Antibody edits against a plant Rpn6 domain

The target is a 26S proteasome regulatory subunit Rpn6 N-terminal domain-containing protein from malvids, possibly just one domain of it. The site is mostly helical, mixing charged and nonpolar side chains.

Target sequence: MSSSYLPATTDSIAQALEASNRSDSISILYRVLDDPSSSPDALRIKEQAITNLSDYLREENRAQDLCNLLTVETLLFTDSQGKNCQNCQGNY

Starting antibody Fv: VH: EVQLVESGGGLVQPGGSLRLSCAASEFTIRRYGMSWVRQAPGKGLEWVSVIELLGNTYYADSVKGRFTISRDNSKNTLYLQMNSLRAEDTGVYYCARFLIIMLNYWGQGTLVTVSS VL: DIQMTQSPSSLSASVGDRVTITCQASQDIKRSLNWYQQKPGKAPKLLIFDADVLHTGVPSRFSASGSGTDFTFTISSLQPEDIATYYCHQNYDYPWTFGQGTRLEIK

Predicted complex (target, then binder):
């Protein structure tokens, strides 16, 4: 039975960037974000995944989805750093 | 693997109240949005409510003012408080995990029957 | 509210057939459309998100396409285990809405 996530590693992000089409890349990127790890290395990889997904969402003018995605990034860094961050709409 | 287990359904008279619970395992509920979706007998899926990452809540018009979605991160549990229940609220209630743009994991549901 | 209209409402096909289900949104929802499978007596399962992206573990015989208002879901070679009701779902704007479902049976 396959895992619901892909470990957030350099190899995983490379798979997404080398994917032959948009759909395969997006699939991999969301699987990376679903990795339960909060290690510094995993968070760095997840930030790269968020950056790439943000580019896709911005190109499609999907402001609410982009806000949701950036809120995930804010929470991930808040959990690891204990700091407050502001989301794209100014809410906490 | 990710699991969501609903409980708290049952038979209740119109005007009554129920509180549904959804216990999550293998992931931290705090890191995701969570949603309730219901299905009347023999009918399709109807979205009920969502609680987003930062705690904002949204509801279908048919339940607004009567239902309250909430979660307890320390218990890794999602709740739906249902007040002023009506016959049309009868159905199976599923909880589902919301990952940014998708409801990617669902529980098996709990049945709510509103009948005299 | 955004209304989602599925066609057909029911469908009967043979093992190995190509099956196509359509979903139409009442307004432009970009690519914010998902497809779910619900087998009898079971919870829904996500198959496809973001209009055409397969969720992890979903067989490659499932595919989808579309953007804007017109969306298509395809099973390239129907298998017996694909007996289910299929739903499209938009999460572009609240309230989120589902299509009415397409019940798929094997002849």

All structures and binding effects here are computed, not measured. Numbering runs sequentially along each chain. Antibody residues are marked heavy-chain or light-chain, and all others are the target's.

1. Light-chain D50, in CDR-L2, forms salt bridges with R22 and R62 and lies near the like-charged E60. If we introduce light-chain D50Q, should we expect improvement? Prediction: No, expect a steep decline. The model finds no convincing pose. Neutral glutamine would ease repulsion from E60, but pairing with the arginines probably matters more.

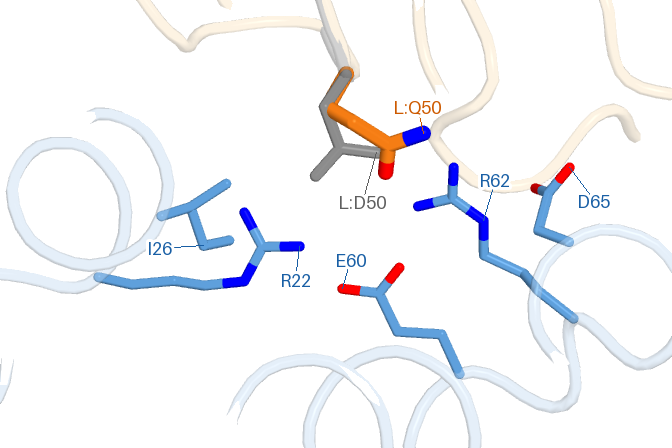
Light-chain D50Q laid onto the earlier pose near R22, E60 and R62, with the old side chain gray, the new one orange and target residues blue. Only one of the repeated predictions is pictured each time, with dashes for its possible hydrogen bonds; some don't hold up in repeat predictions, and the text doesn't count them.

2. Heavy-chain R31, in CDR-H1, sits close to K46, another positive charge. Does heavy-chain R31I undermine what the running best does well? Prediction: Yes, severely. No reliable pose emerges. Removing a like charge might seem helpful, and the contacts do not explain the loss.

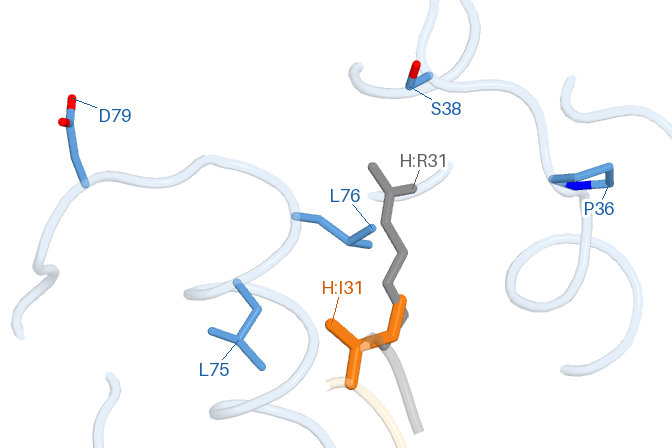
Heavy-chain R31I near P36, L75, L76 and D79.

3. Heavy-chain I100, in CDR-H3, packs against Y30, N68, L69 and V72, and its backbone hydrogen-bonds to N68. What consequence does heavy-chain I100V have? Prediction: Binding becomes stronger, and this variant becomes the running best. Valine keeps Y30, L69 and the backbone bond. Being smaller but still branched and nonpolar, it may fit more comfortably between the helices.

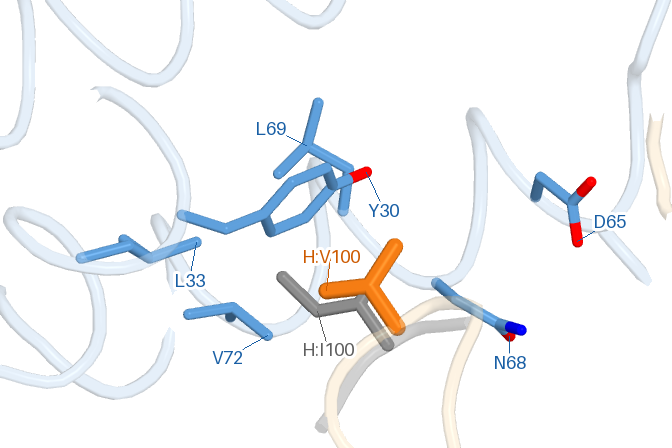
Heavy-chain I100V among Y30, N68, L69 and V72.

4. Heavy-chain Y32, in CDR-H1, hydrogen-bonds to D34, while light-chain D52, in CDR-L2, forms a salt bridge with R22. Does heavy-chain Y32R + light-chain D52Y show enhanced affinity over the running best? Prediction: No, diminished. The arginine gains a salt bridge and a hydrogen bond with D34, but the tyrosine rests against S23 and gives up R22. That lost pairing may outweigh the gain, though neither edit is tested alone.

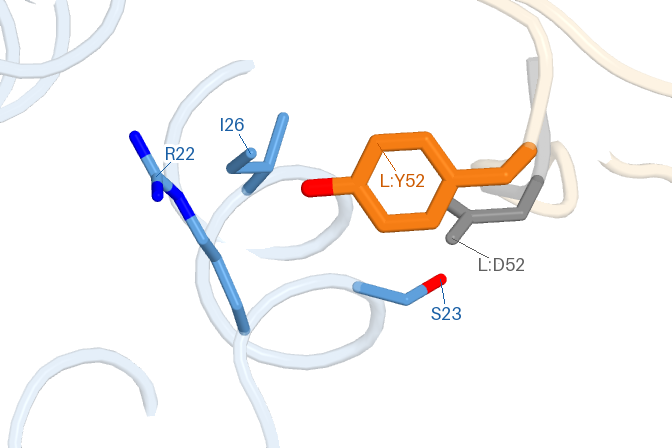
Light-chain D52Y beside R22, S23 and I26.

5. Light-chain D50 pairs with R22 and R62, and the backbone of light-chain L54, also in CDR-L2, hydrogen-bonds to S27. If we introduce light-chain D50A + L54G, should we expect improvement? Prediction: No, expect a sharp decline. The complex cannot be placed with confidence. As in trial 1, losing the aspartate's charge is a likely cause, and glycine may also loosen the loop.

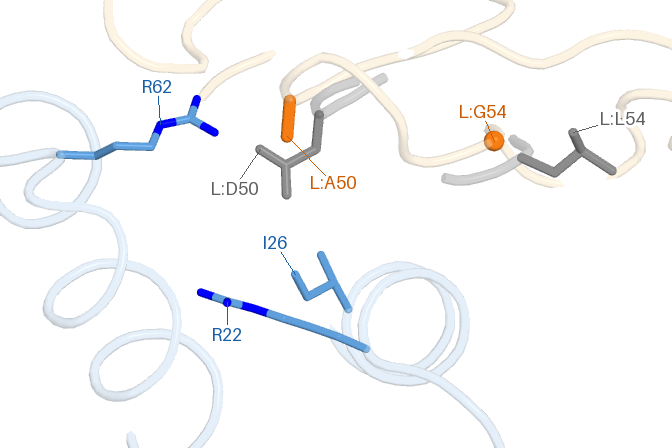
Light-chain D50A + L54G near R22, I26 and R62.

6. Light-chain Y92, in CDR-L3, has no lasting contact with the target. Does light-chain Y92L undermine the running best? Prediction: No, it builds on it, and the edit is carried forward. Leucine makes no steady contact either, but light-chain K30 trades packing against R62 for a hydrogen bond to the N61 backbone. The benefit may be indirect, through neighbouring loops.

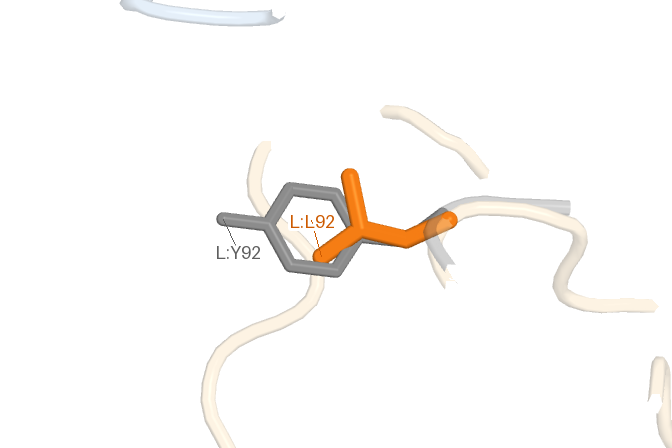
Light-chain Y92L, with no target residue close enough to draw.

7. Heavy-chain E52, in CDR-H2, grazes Q64 and N68, and light-chain N91, in CDR-L3, grazes D65. What consequence does heavy-chain E52Q + light-chain N91P have? Prediction: Binding becomes stronger, and both edits join the running best. The new residues only brush N68 and D65, respectively. Light-chain K30 gains a hydrogen bond to the E60 backbone and returns to R62, while light-chain D52 loses its bond to S23. Removing a charge or stiffening a loop could help, but their effects cannot be separated.

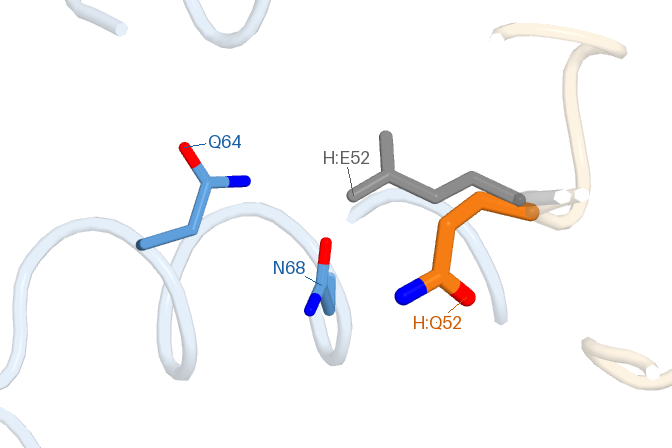
Heavy-chain E52Q near Q64 and N68.

8. Heavy-chain M102, in CDR-H3, lies against Y30. Does heavy-chain M102F show enhanced affinity? Prediction: No, diminished. Phenylalanine still meets Y30, but heavy-chain L99 loses its own contact there. A rigid ring may share this surface less readily than flexible methionine.

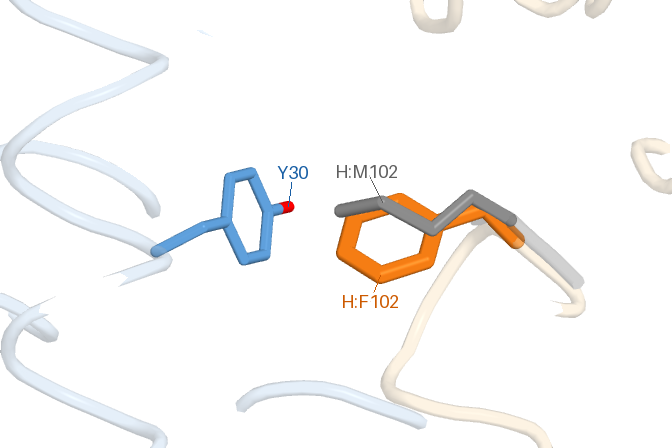
Heavy-chain M102F against Y30.

9. Light-chain K30, in CDR-L1, hydrogen-bonds to the backbones of E60 and N61 and packs against R62. If we introduce light-chain K30Y, should we expect improvement? Prediction: No, expect a large decline. Tyrosine lies against the same residues without those hydrogen bonds. Lysine's charged tip probably suits exposed backbone carbonyls better than a ring does.

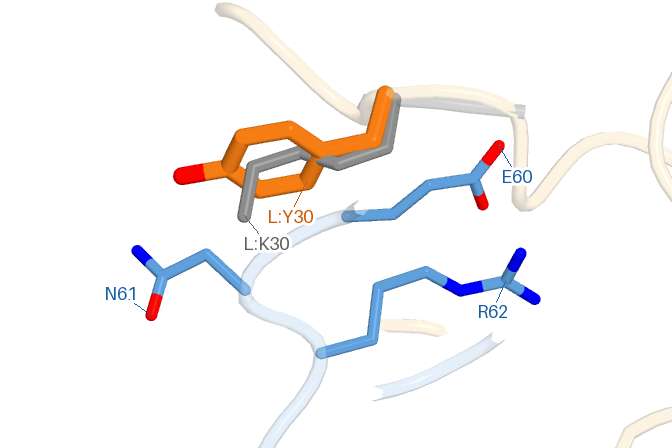
Light-chain K30Y beside E60, N61 and R62.

10. Heavy-chain T28, in CDR-H1, makes no persistent target contact. Does heavy-chain T28E undermine the running best? Prediction: No, it keeps pace, but is not carried forward. Glutamate also stays clear of the target, which likely explains why the added charge matters little.

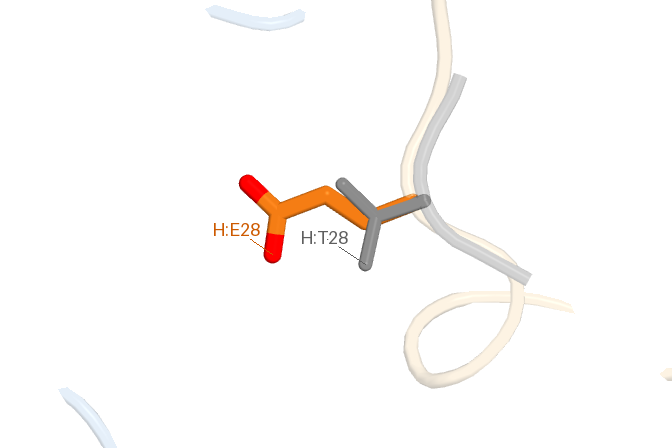
Heavy-chain T28E, with no target residue within drawing range.

11. Heavy-chain I101, in CDR-H3, nestles against Y30 and D65. What consequence does heavy-chain I101Y have? Prediction: Binding becomes much weaker. No dependable pose is found, perhaps because tyrosine is too bulky for the space isoleucine fills.

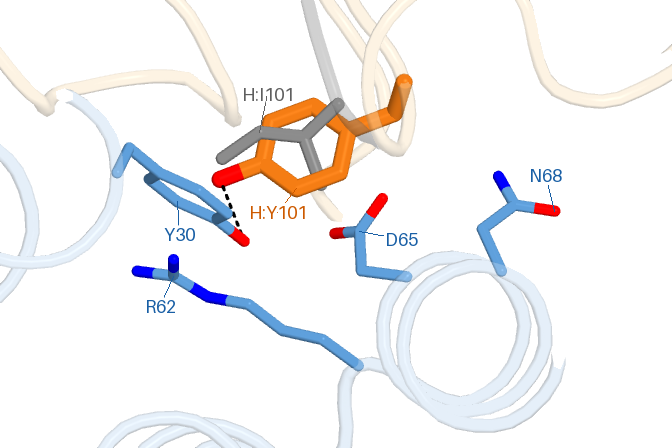
Heavy-chain I101Y near Y30, R62, D65 and N68.

12. Heavy-chain Y32 hydrogen-bonds to D34, and light-chain D52 pairs with R22. Does heavy-chain Y32L + light-chain D52L show enhanced affinity? Prediction: No, greatly diminished. The heavy-chain leucine holds no steady contact, and the light-chain one merely skims S23. Heavy-chain N104 picks up a hydrogen bond to D34, apparently too little compensation. Unlike in trial 4, both edited positions lose their polar partners, which may explain the larger drop.

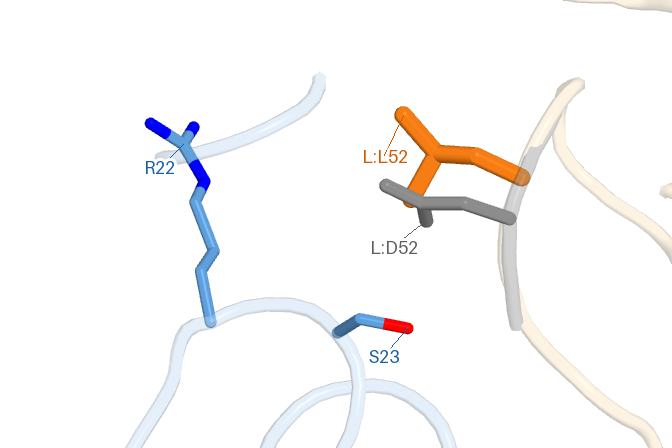
Light-chain D52L near R22 and S23.

13. Heavy-chain Y58, in CDR-H2, has no steady target contact, and heavy-chain N104, in CDR-H3, just reaches D34. If we introduce heavy-chain Y58R + N104S, should we expect improvement? Prediction: No, expect a steep decline. Neither new residue engages the target, and the pose shifts, pulling heavy-chain L99 off Y30 and heavy-chain Y105 off S4. One or both original residues may support loop shape.

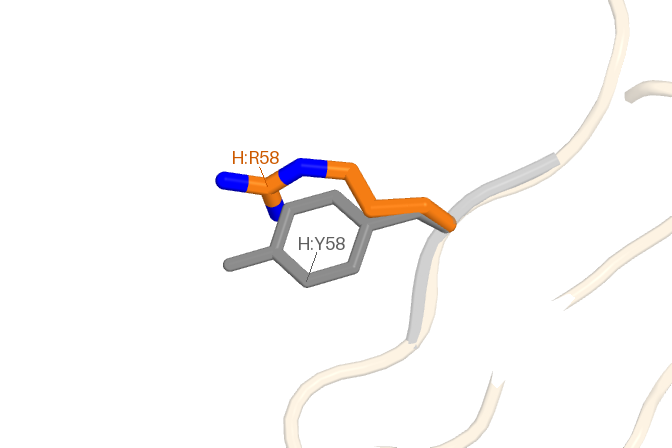
Heavy-chain Y58R, with the old binder laid onto the new pose and no target residue near enough to draw.

14. Heavy-chain L99, in CDR-H3, packs against Y30 and D34, while light-chain S32, in CDR-L1, now only brushes R62 and D65. Does heavy-chain L99V + light-chain S32K undermine the running best? Prediction: Yes, badly. The model settles on no trustworthy pose. Valine may fall short of Y30, or lysine may crowd and repel R62.

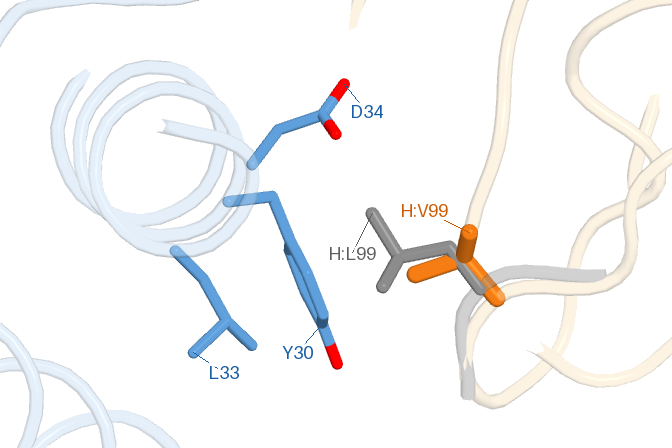
Heavy-chain L99V laid onto the earlier pose near Y30, L33 and D34.

15. Heavy-chain R31 still lies near the like-charged K46. What consequence does heavy-chain R31E have? Prediction: Binding becomes weaker. Glutamate forms no lasting contact, even with K46. Since isoleucine also loses here, arginine seems to contribute something the contacts do not reveal.

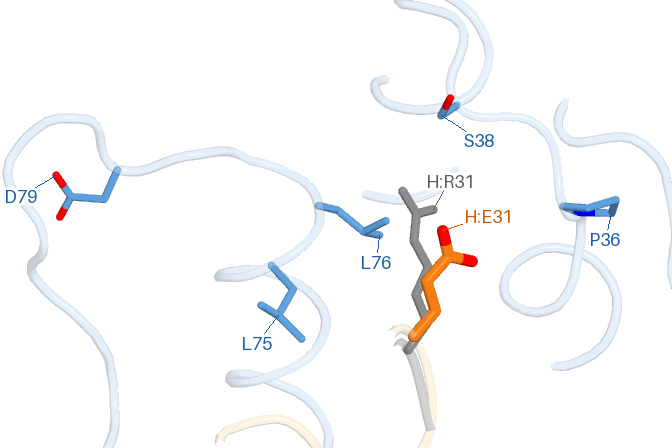
Heavy-chain R31E near P36, L75, L76 and D79.

16. In CDR-H3, heavy-chain V100 packs against Y30 and L69, and heavy-chain Y105 both touches and hydrogen-bonds to S4. Does heavy-chain V100N + Y105F show enhanced affinity? Prediction: No, greatly diminished. The pose becomes uncertain. Asparagine brings a polar group to a nonpolar patch, and phenylalanine lacks tyrosine's hydroxyl, so either could be responsible.

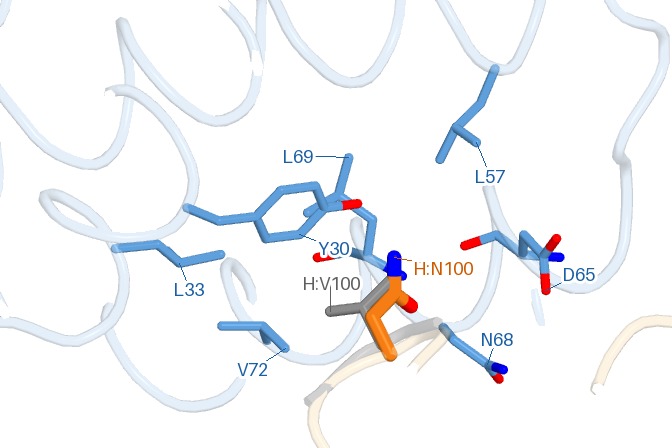
Heavy-chain V100N laid onto the earlier pose among Y30, N68, L69 and V72.

The overall best comes from trial 7 and carries heavy-chain E52Q + I100V and light-chain N91P + Y92L. It is predicted to bind far better than the start, with a confidently modelled interface.

Final sequence: VH: EVQLVESGGGLVQPGGSLRLSCAASEFTIRRYGMSWVRQAPGKGLEWVSVIQLLGNTYYADSVKGRFTISRDNSKNTLYLQMNSLRAEDTGVYYCARFLVIMLNYWGQGTLVTVSS VL: DIQMTQSPSSLSASVGDRVTITCQASQDIKRSLNWYQQKPGKAPKLLIFDADVLHTGVPSRFSASGSGTDFTFTISSLQPEDIATYYCHQPLDYPWTFGQGTRLEIK

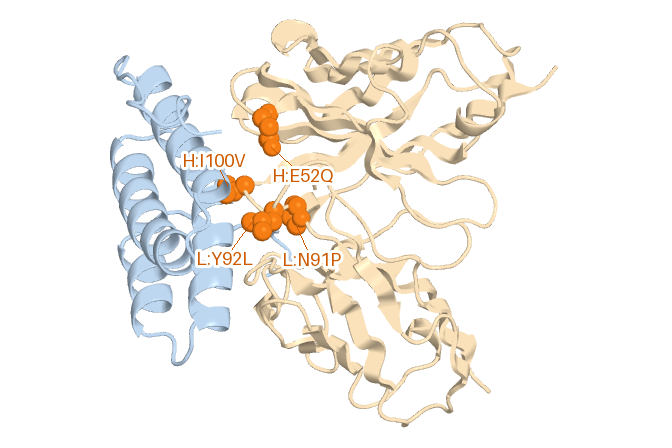
The final complex, with the target pale blue, the binder pale orange and side chains that differ from the start as orange spheres.

What does this target want? Around Y30, the predictions favor nonpolar, non-aromatic side chains: heavy-chain L99, V100, I101 and M102. They favor light-chain aspartates at 50 and 52, facing the R22 and R62 patch, and light-chain K30 reaching the E60 and N61 backbone. The best model also pairs D34 with heavy-chain Y32 and R97, D79 with heavy-chain R30, and T71, V72 and L75 with heavy-chain L53, though none of these is edited alone.

The predictions argue against rings at heavy-chain 101 and 102 or light-chain 30, neutralizing light-chain D50, and replacing heavy-chain R31 simply because it nears a like charge. The predicted gains come from a small trim in the nonpolar core and from edits at the rim that preserve the salt bridges.